Q: The target is a glutathione S-transferase from wheat (Triticum).

Target sequence: MAGEKTTGLVLLDFWVSPFAQRCRIALAEKGLACESLEQELLGAKSDLLLGSNPVHKKVPVLLHDGRAVCESLVILEAFFGGEALGFVDVALIPLTSWFYSYEKHGGFSVEEECPGLAEWARRCGERESVAKVLTPPEEVHDFICLLKKHYGVE

Starting binder sequence: SGMIDAMADIFGFPPEEFREAAEEARDRPREDLKAMLRALERAVREGMSPEELRREGLPGNAAYALLAQ

Computed backbone of the complex, before any changes:
């Protein structure tokens, strides 16, 4: 028995990963219910992650009825054939959450250097499927700063 | 450094390629970031296939490696 609301989908996830964000956006755009299992990647990786992606031991991993699909672009290919956001848009949107970090690191403005890109990012970010799941840019920056402090870079 | 290796592991980049990208970007990080963003702008404006996306390497390793500096 498969319930009307169950998809059998579990995403092995990491909140700042742009590759996992591709999958979150795709699932939201398609309206597919999916359990998200946040993975610890700064320490010991879970047995589930190691078993589901033994070759690369990395997120994202999409589990469908216990079968693992790895590699974010492969997962995206399984979802696209419709009119909503295109495959390339969904693959590239997650980088927009990193723009703030690039601006801080490089000392420039994306809006000034690449106005067409900034407009595209704004348009994509206005979609509910993106806005609900995209990691906020300042939080990505905080994570990068946390890593730098942890590893003694700053 | 430990951060470069950690980012490669967390985000799934081949570690030797990621380390090389970080070393290459060290001298001109601002201009390398701008070039990557211009390439991204072109990709969005002109569109590309999934195969082209994989071949072009967008977003490239350098974009993430520069933040590990």
């Amino acid at each position: 028995m498969a319930g009307e609301k169950t998809t059998g989908l579990v995403l092995l996830d990491f909140w700042v990963s742009p590759f996992a964000q591709r999958c979150r956006i795709a699932l939201a755009e398609k309206g597919l219910a999916c359990e998200s299992l946040e993975q610890e990647l700064l320490g010991a990786k879970s047995d589930l992650l190691l078993g589901s992606n033994p070759v690369h031991k990395k997120v994202p991993v999409l589990l469908h009825d216990g079968r693992a699909v790895c590699e974010s672009l492969v997962i995206l290919e399984a979802f696209f054939g419709g009119e909503a956001l295109g495959f390339v848009d969904v693959a590239l949107i997650p980088l927009t959450s990193w723009f703030y970090s690039y601006e801080k690191h490089g000392g420039f403005s994306v809006e000034e250097e690449c106005p067409g890109l900034a407009e595209w990012a704004r348009r994509c970010g206005e979609r509910e499927s993106v806005a609900k799941v995209l990691t906020p840019p300042e939080e990505v920056h905080d994570f990068i700063c946390l890593l730098k402090k942890h590893y003694g870079v700053e | 450094s430990g951060m470069i290796d950690a980012m490669a592991d967390i985000f799934g980049f081949p570690p030797e390629e990621f380390r090389e990208a970080a070393e290459e970007a060290r001298d001109r990080p601002r201009e390398d970031l701008k070039a990557m963003l211009r390439a991204l702008e072109r990709a969005v404006r002109e569109g590309m296939s999934p195969e082209e996306l994989r071949r072009e390497g967008l977003p490239g390793n350098a974009a993430y490696a520069l933040l590990a500096q």

A: All structures and outcomes here are unverified predictions from a structural model, not measurements.

Q: The first mutant combines L40V and E41I in the binder's third helix. L40 rests on the target's L92, L95, F99 and L117, while E41 lies against C114, G116 and L117 and hydrogen-bonds to the backbone of the last two. How is the bound state affected?

A: It is predicted to be strongly destabilised, so the starting design stays. The model cannot place the binder reliably, leaving no new contacts to interpret. Isoleucine cannot make glutamate's hydrogen bonds, which may matter, but either replacement could be responsible.

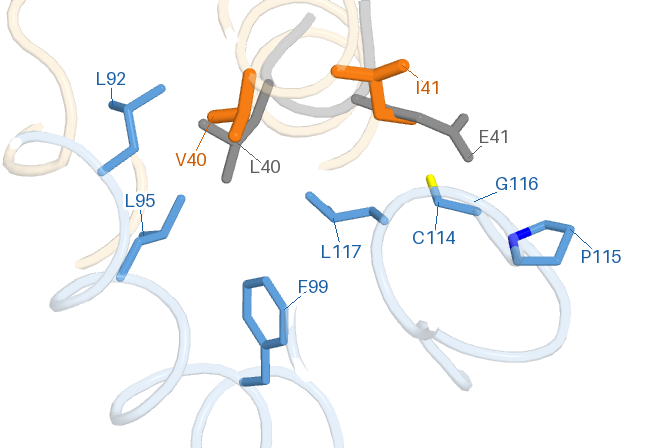
E41I and L40V near the target's L92, L95, F99 and C114 to L117, with old side chains gray, new ones orange and target residues blue. In every panel, a dashed line is a polar contact in that particular model; a bond that most other predictions lack is treated as absent in the text.

Q: Binder M36, in the same helix, touches the target's Y102. Does M36F make the binder stick better?

A: No, predicted binding stays roughly where it was, and the replacement is dropped. The ring keeps Y102 and also reaches the target's L95, apparently fitting without adding much.

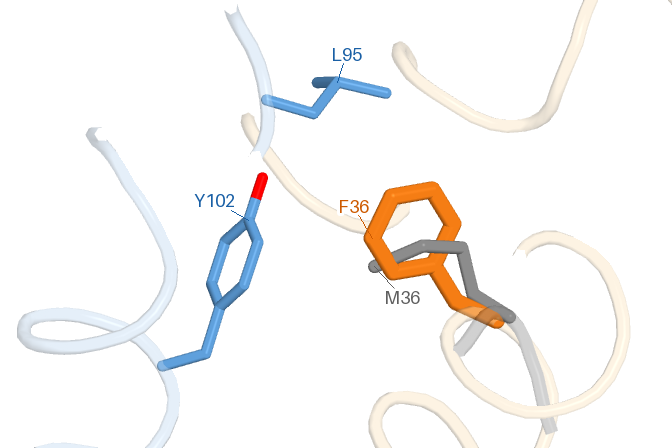
M36F with the target's L95 and Y102.

Q: Next come A8V and Y64F. A8, in the first helix, has no lasting contact, while Y64, in the fourth, sits against the target's P18, L95 and W98. Is my colleague right that this mutant binds more poorly than the best design so far?

A: No, computed binding is comparable, and neither replacement is kept. F64 retains the same partners, and the backbone of V8 hydrogen-bonds to the target's K58. The tyrosine hydroxyl seems dispensable in this pose.

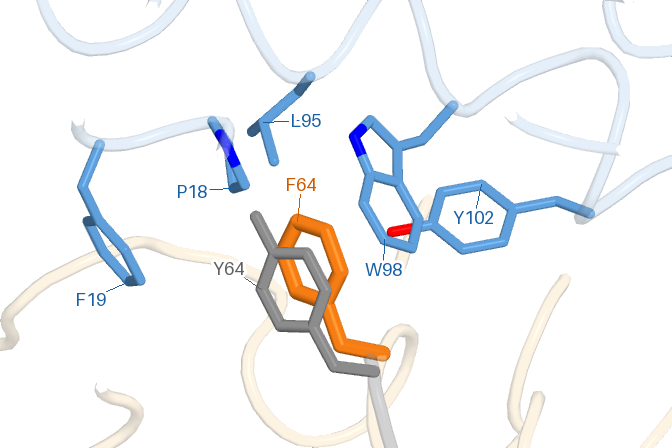
Y64F among the target's P18, F19, L95, W98 and Y102.

Q: G2, at the start of the binder's first helix, only grazes the target's Y151. Is G2P a help, a hindrance or neither?

A: Neither, by the prediction, so glycine stays. Proline settles against Y151. It is often tolerated where a helix begins, but this peripheral contact probably counts for little.

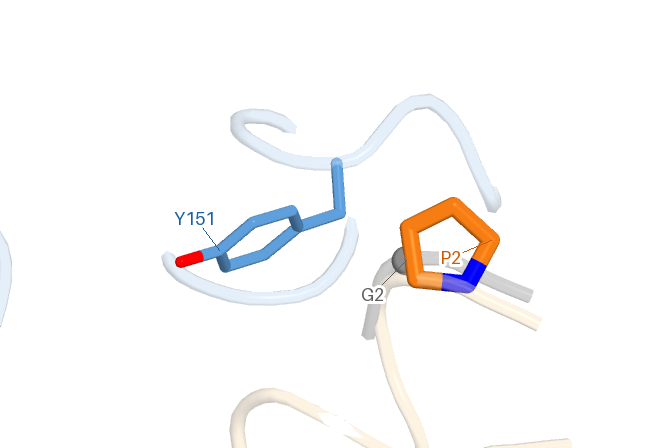
G2P beside the target's Y151.

Q: E41L alone replaces the glutamate that lies on the target's C114, G116 and L117 and bonds to the backbone there. Gain, loss or wash?

A: A predicted loss, and E41 stays. Leucine touches the same residues but forms no hydrogen bonds. The target's G116 and L117 lie near the start of a helix, where exposed backbone NH groups welcome a carboxylate. Losing that pairing would explain this result and could contribute to the one with E41I.

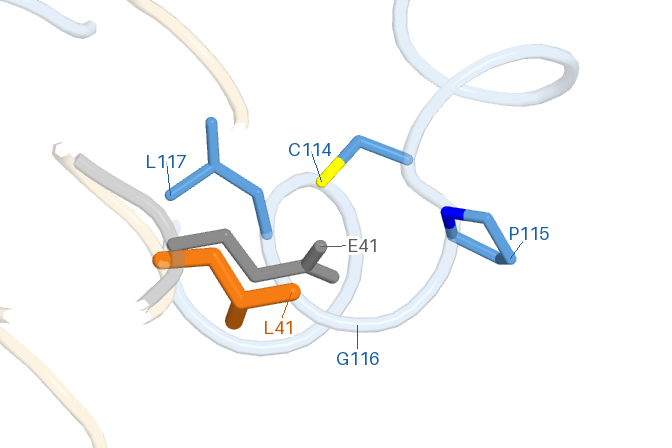
E41L against the target's C114, P115, G116 and L117.

Q: Now G12Y joins L40V. G12, in a binder loop, makes a backbone hydrogen bond to the target's K58, and L40 covers the hydrophobic patch around L95. What happens to the bound state?

A: It is essentially unaltered in the model, and neither replacement is carried forward. Y12 hydrogen-bonds to the target's N53 and lies against H56, K58, V59 and E71, while V40 keeps only L92 and L95. Gains and losses may cancel. Still, valine is tolerated here, which points toward E41I as the main trouble in the first mutant.

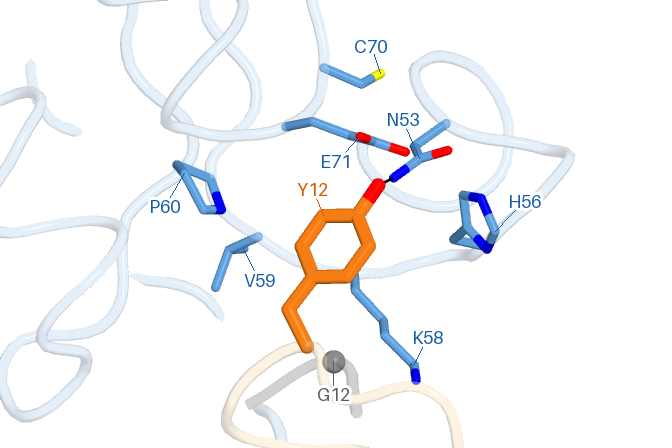
G12Y near the target's N53, H56, K58, V59 and E71.

Q: L53, in the binder's fourth helix, touches the target's L73, and the terminal Q69 brushes H105, K148 and V153. Do L53I and Q69L tighten binding?

A: No, it is expected to stay about level, so both are dropped. I53 adds the target's F87 and V88, and L69 rests on H105. Meanwhile binder Y64 loses the target's L95 and W98, so packing may simply be redistributed.

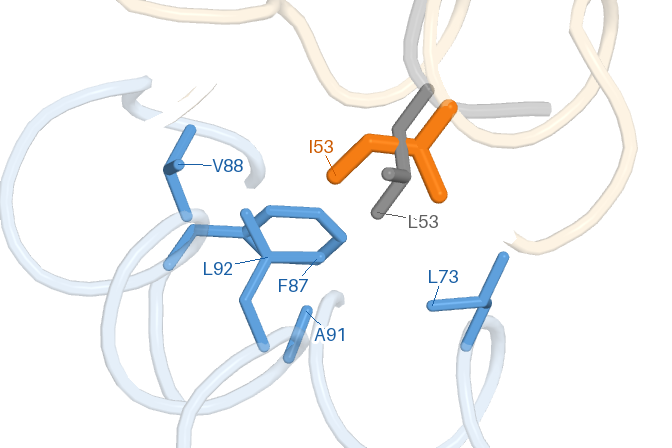
L53I with the target's L73, F87, V88, A91 and L92.

Q: L40E puts a charge where leucine meets the target's L92, L95, F99 and L117. It comes with M48Y, at a loop position that hardly reaches the target's V88. My colleague expects weaker binding. Is that so?

A: No, the prediction is comparable, and the starting design remains. E40 still touches L95 and L117, and Y48 stays as remote as methionine was. Tolerating a charge suggests that position 40 depends less on hydrophobic packing than its neighbours imply.

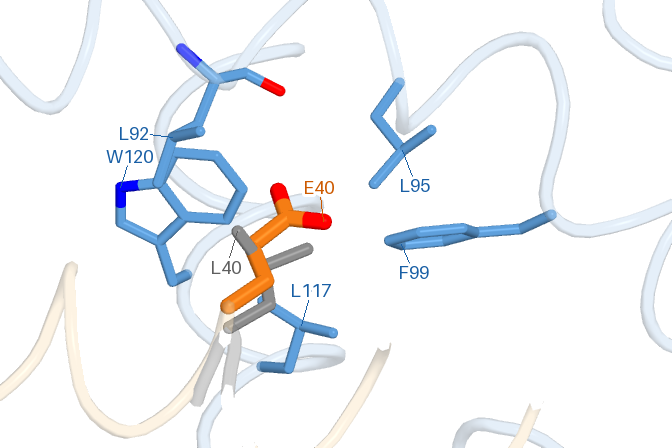
L40E among the target's L92, L95, F99, L117 and W120.

Q: L67, late in the fourth helix, nestles among the target's W98, S101, Y102, H105 and I144, with a backbone hydrogen bond to K148. What is your verdict on L67K?

A: A hindrance, according to the model, so leucine stays. Lysine holds no consistent contact, and binder Y64 loses the target's L95 and W98. Burying a charge in this largely aromatic site is probably too costly, and the end of the helix appears to shift away.

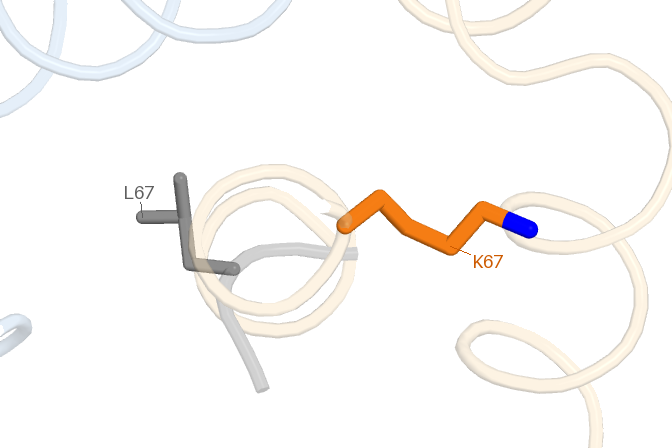
L67K, with the old binder laid onto the new pose and no target residue close enough to draw.

Q: R30V and L40S both alter the third helix. R30 skims the target's G106, G107 and F108, while L40 sits on L92, L95, F99 and L117. Gain, loss or wash?

A: A predicted gain, and this mutant becomes the best design so far. V30 fits against G106 and F108, and S40 retains only L117. Binder P50, L53 and R54 also pick up the target's E77, F87 and L73, respectively. Compact side chains may let the helices seat better, though neither replacement can be credited alone.

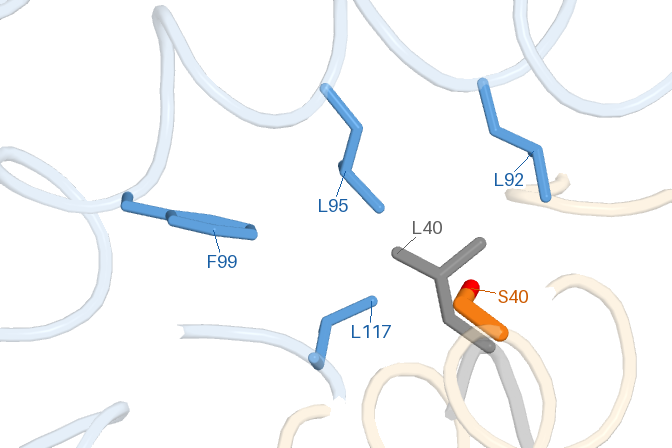
L40S beside the target's L92, L95, F99 and L117.

Q: On that new background come V30R and M36F. V30 touches the target's G106 and F108, and M36 now touches L95 and Y102. How does the bound state respond?

A: It is computed to be destabilised, so V30 and M36 stay. Arginine hydrogen-bonds to the backbone of G106 and G107 but gives up the packing on F108, and F36 keeps only L95. Since M36F was neutral earlier, losing valine is the likelier cause, although the background differs.

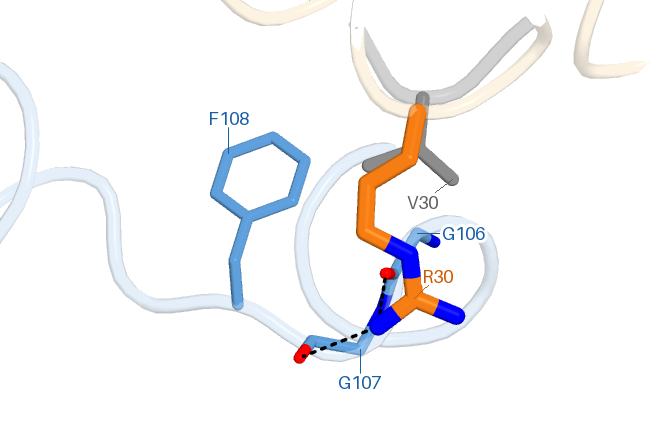
V30R near the target's G106, G107 and F108.

Q: L37, midway along the third helix, meets the target's F99, F108 and L117. Does L37F improve the grip?

A: No, predicted binding worsens, and leucine is retained. Phenylalanine keeps those partners and adds L95, Y102 and V110, so the contacts alone do not explain the loss. The rigid ring may crowd a pocket that leucine already fills.

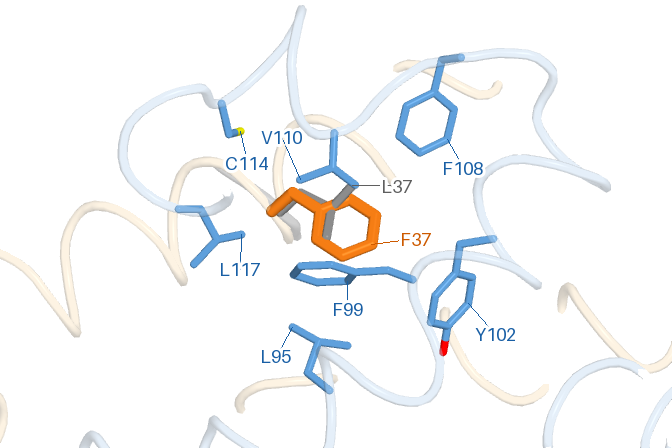
L37F surrounded by the target's L95, F99, Y102, F108, V110, C114 and L117.

Q: M7L changes a first-helix residue just within reach of the target's I144 and L147, and S40L restores leucine where serine touches L117. Is my colleague right to expect poorer binding?

A: Yes, the prediction agrees, and both are discarded. L7 rests on L147, and L40 regains the target's L92 and F99, but binder L53 loses the target's F87. Bulk at position 40 might hinder the neighbouring helix from settling, though M7L could equally be responsible.

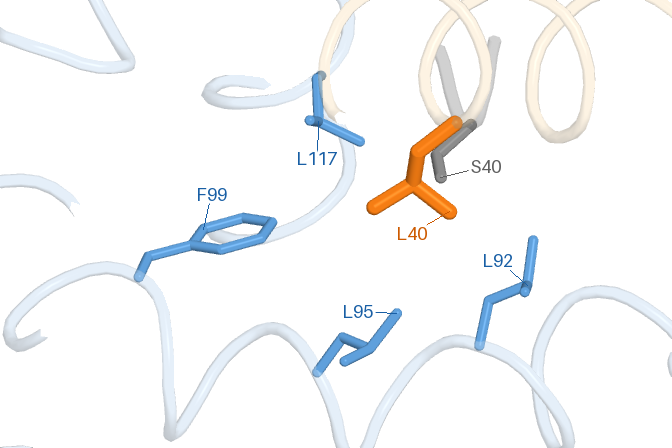
S40L with the target's L92, L95, F99 and L117.

Q: I10, in the first helix, touches the target's F14 and L42, and S40 touches L117. Do I10Y and S40Q help, hinder or do neither?

A: They hinder predicted binding, so neither is kept. Y10 lies against the target's F14, E40 and L41 and hydrogen-bonds to the backbone of the last two, while Q40 still meets only L117. Either larger side chain might fit awkwardly, but the contacts reveal no clear cause.

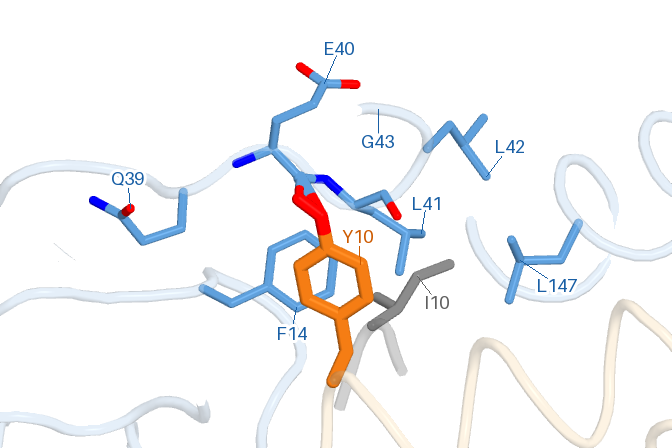
I10Y near the target's F14, Q39 to G43, and L147.

Q: G57, in the fourth helix, has no stable contact with the target. Is G57L a gain, a loss or a wash?

A: A large predicted gain, making this the best design so far. Leucine reaches the target's L92. The first helix also readjusts: binder M7 meets the target's I144, and I10 gains W98 and a backbone hydrogen bond to S17, while M3 loses Y151 and V153. Leucine probably fills a hydrophobic gap, and it also favors a helix more than glycine does.

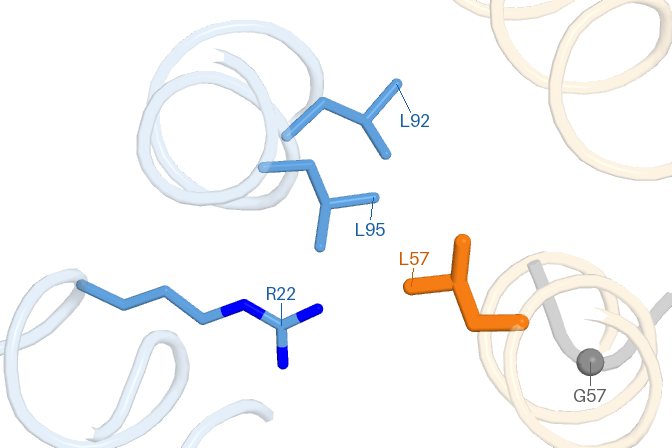
G57L near the target's R22, L92 and L95, with the old binder laid onto the new pose.

Q: D9, in the first helix, now touches the target's L41 and forms salt bridges with K45 and K58. What does D9H do to the bound state?

A: It is predicted to be greatly destabilised, so aspartate stays. Histidine touches K45 and makes hydrogen bonds with G43 and K45, but the salt bridges vanish. Binder M7 also loses the target's W98 and I144, and I10 loses its bond to S17. The negative charge likely anchors this helix between the lysines.

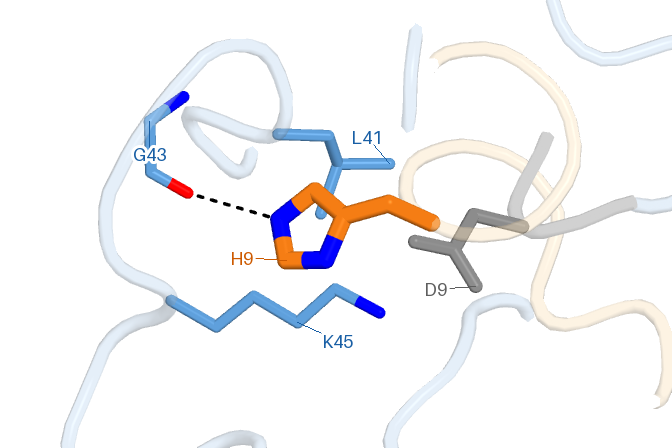
D9H near the target's L41, G43 and K45, with the old binder laid onto the new pose.

Q: Which design comes out best overall?

A: The one carrying R30V, L40S and G57L, which has a confidently modelled interface and is predicted to bind far better than the start.

Final binder sequence: SGMIDAMADIFGFPPEEFREAAEEARDRPVEDLKAMLRASERAVREGMSPEELRRELLPGNAAYALLAQ

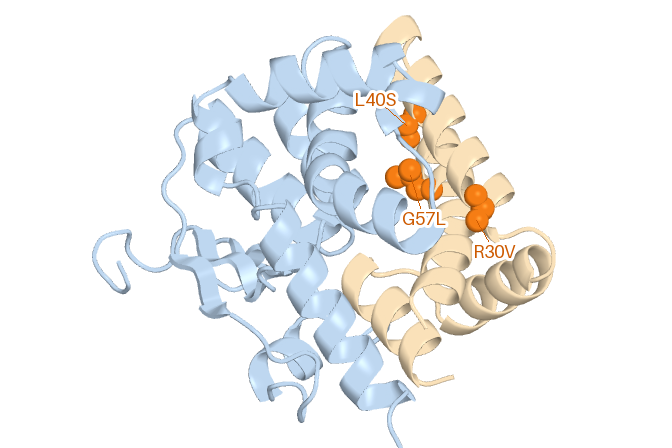
The whole final complex, with the target pale blue, the binder pale orange and side chains that differ from the start as orange spheres.

Q: What does this target want from a binder?

A: The predictions favor well-fitted hydrophobic packing held by acidic anchors. The anchors are binder D9, paired with the target's K45 and K58, and binder E41, bonded to the backbone of G116 and L117. Binder K34 and R38 also pair with the target's E113, though neither was varied.

For packing, they favor leucine at binder position 57 against the target's L92, at 37 among F99, F108 and L117, and at 67 beside H105. Binder M7, I10, F11 and Y64 gather around the target's W98. Valine at 30 and serine at 40 are favored as a pair, with their separate contributions unresolved.

The model argues against removing either acidic anchor, putting lysine at 67 or enlarging L37 to phenylalanine. Extra contacts alone, whether at the rim or in an already filled pocket, do not reliably improve predicted binding.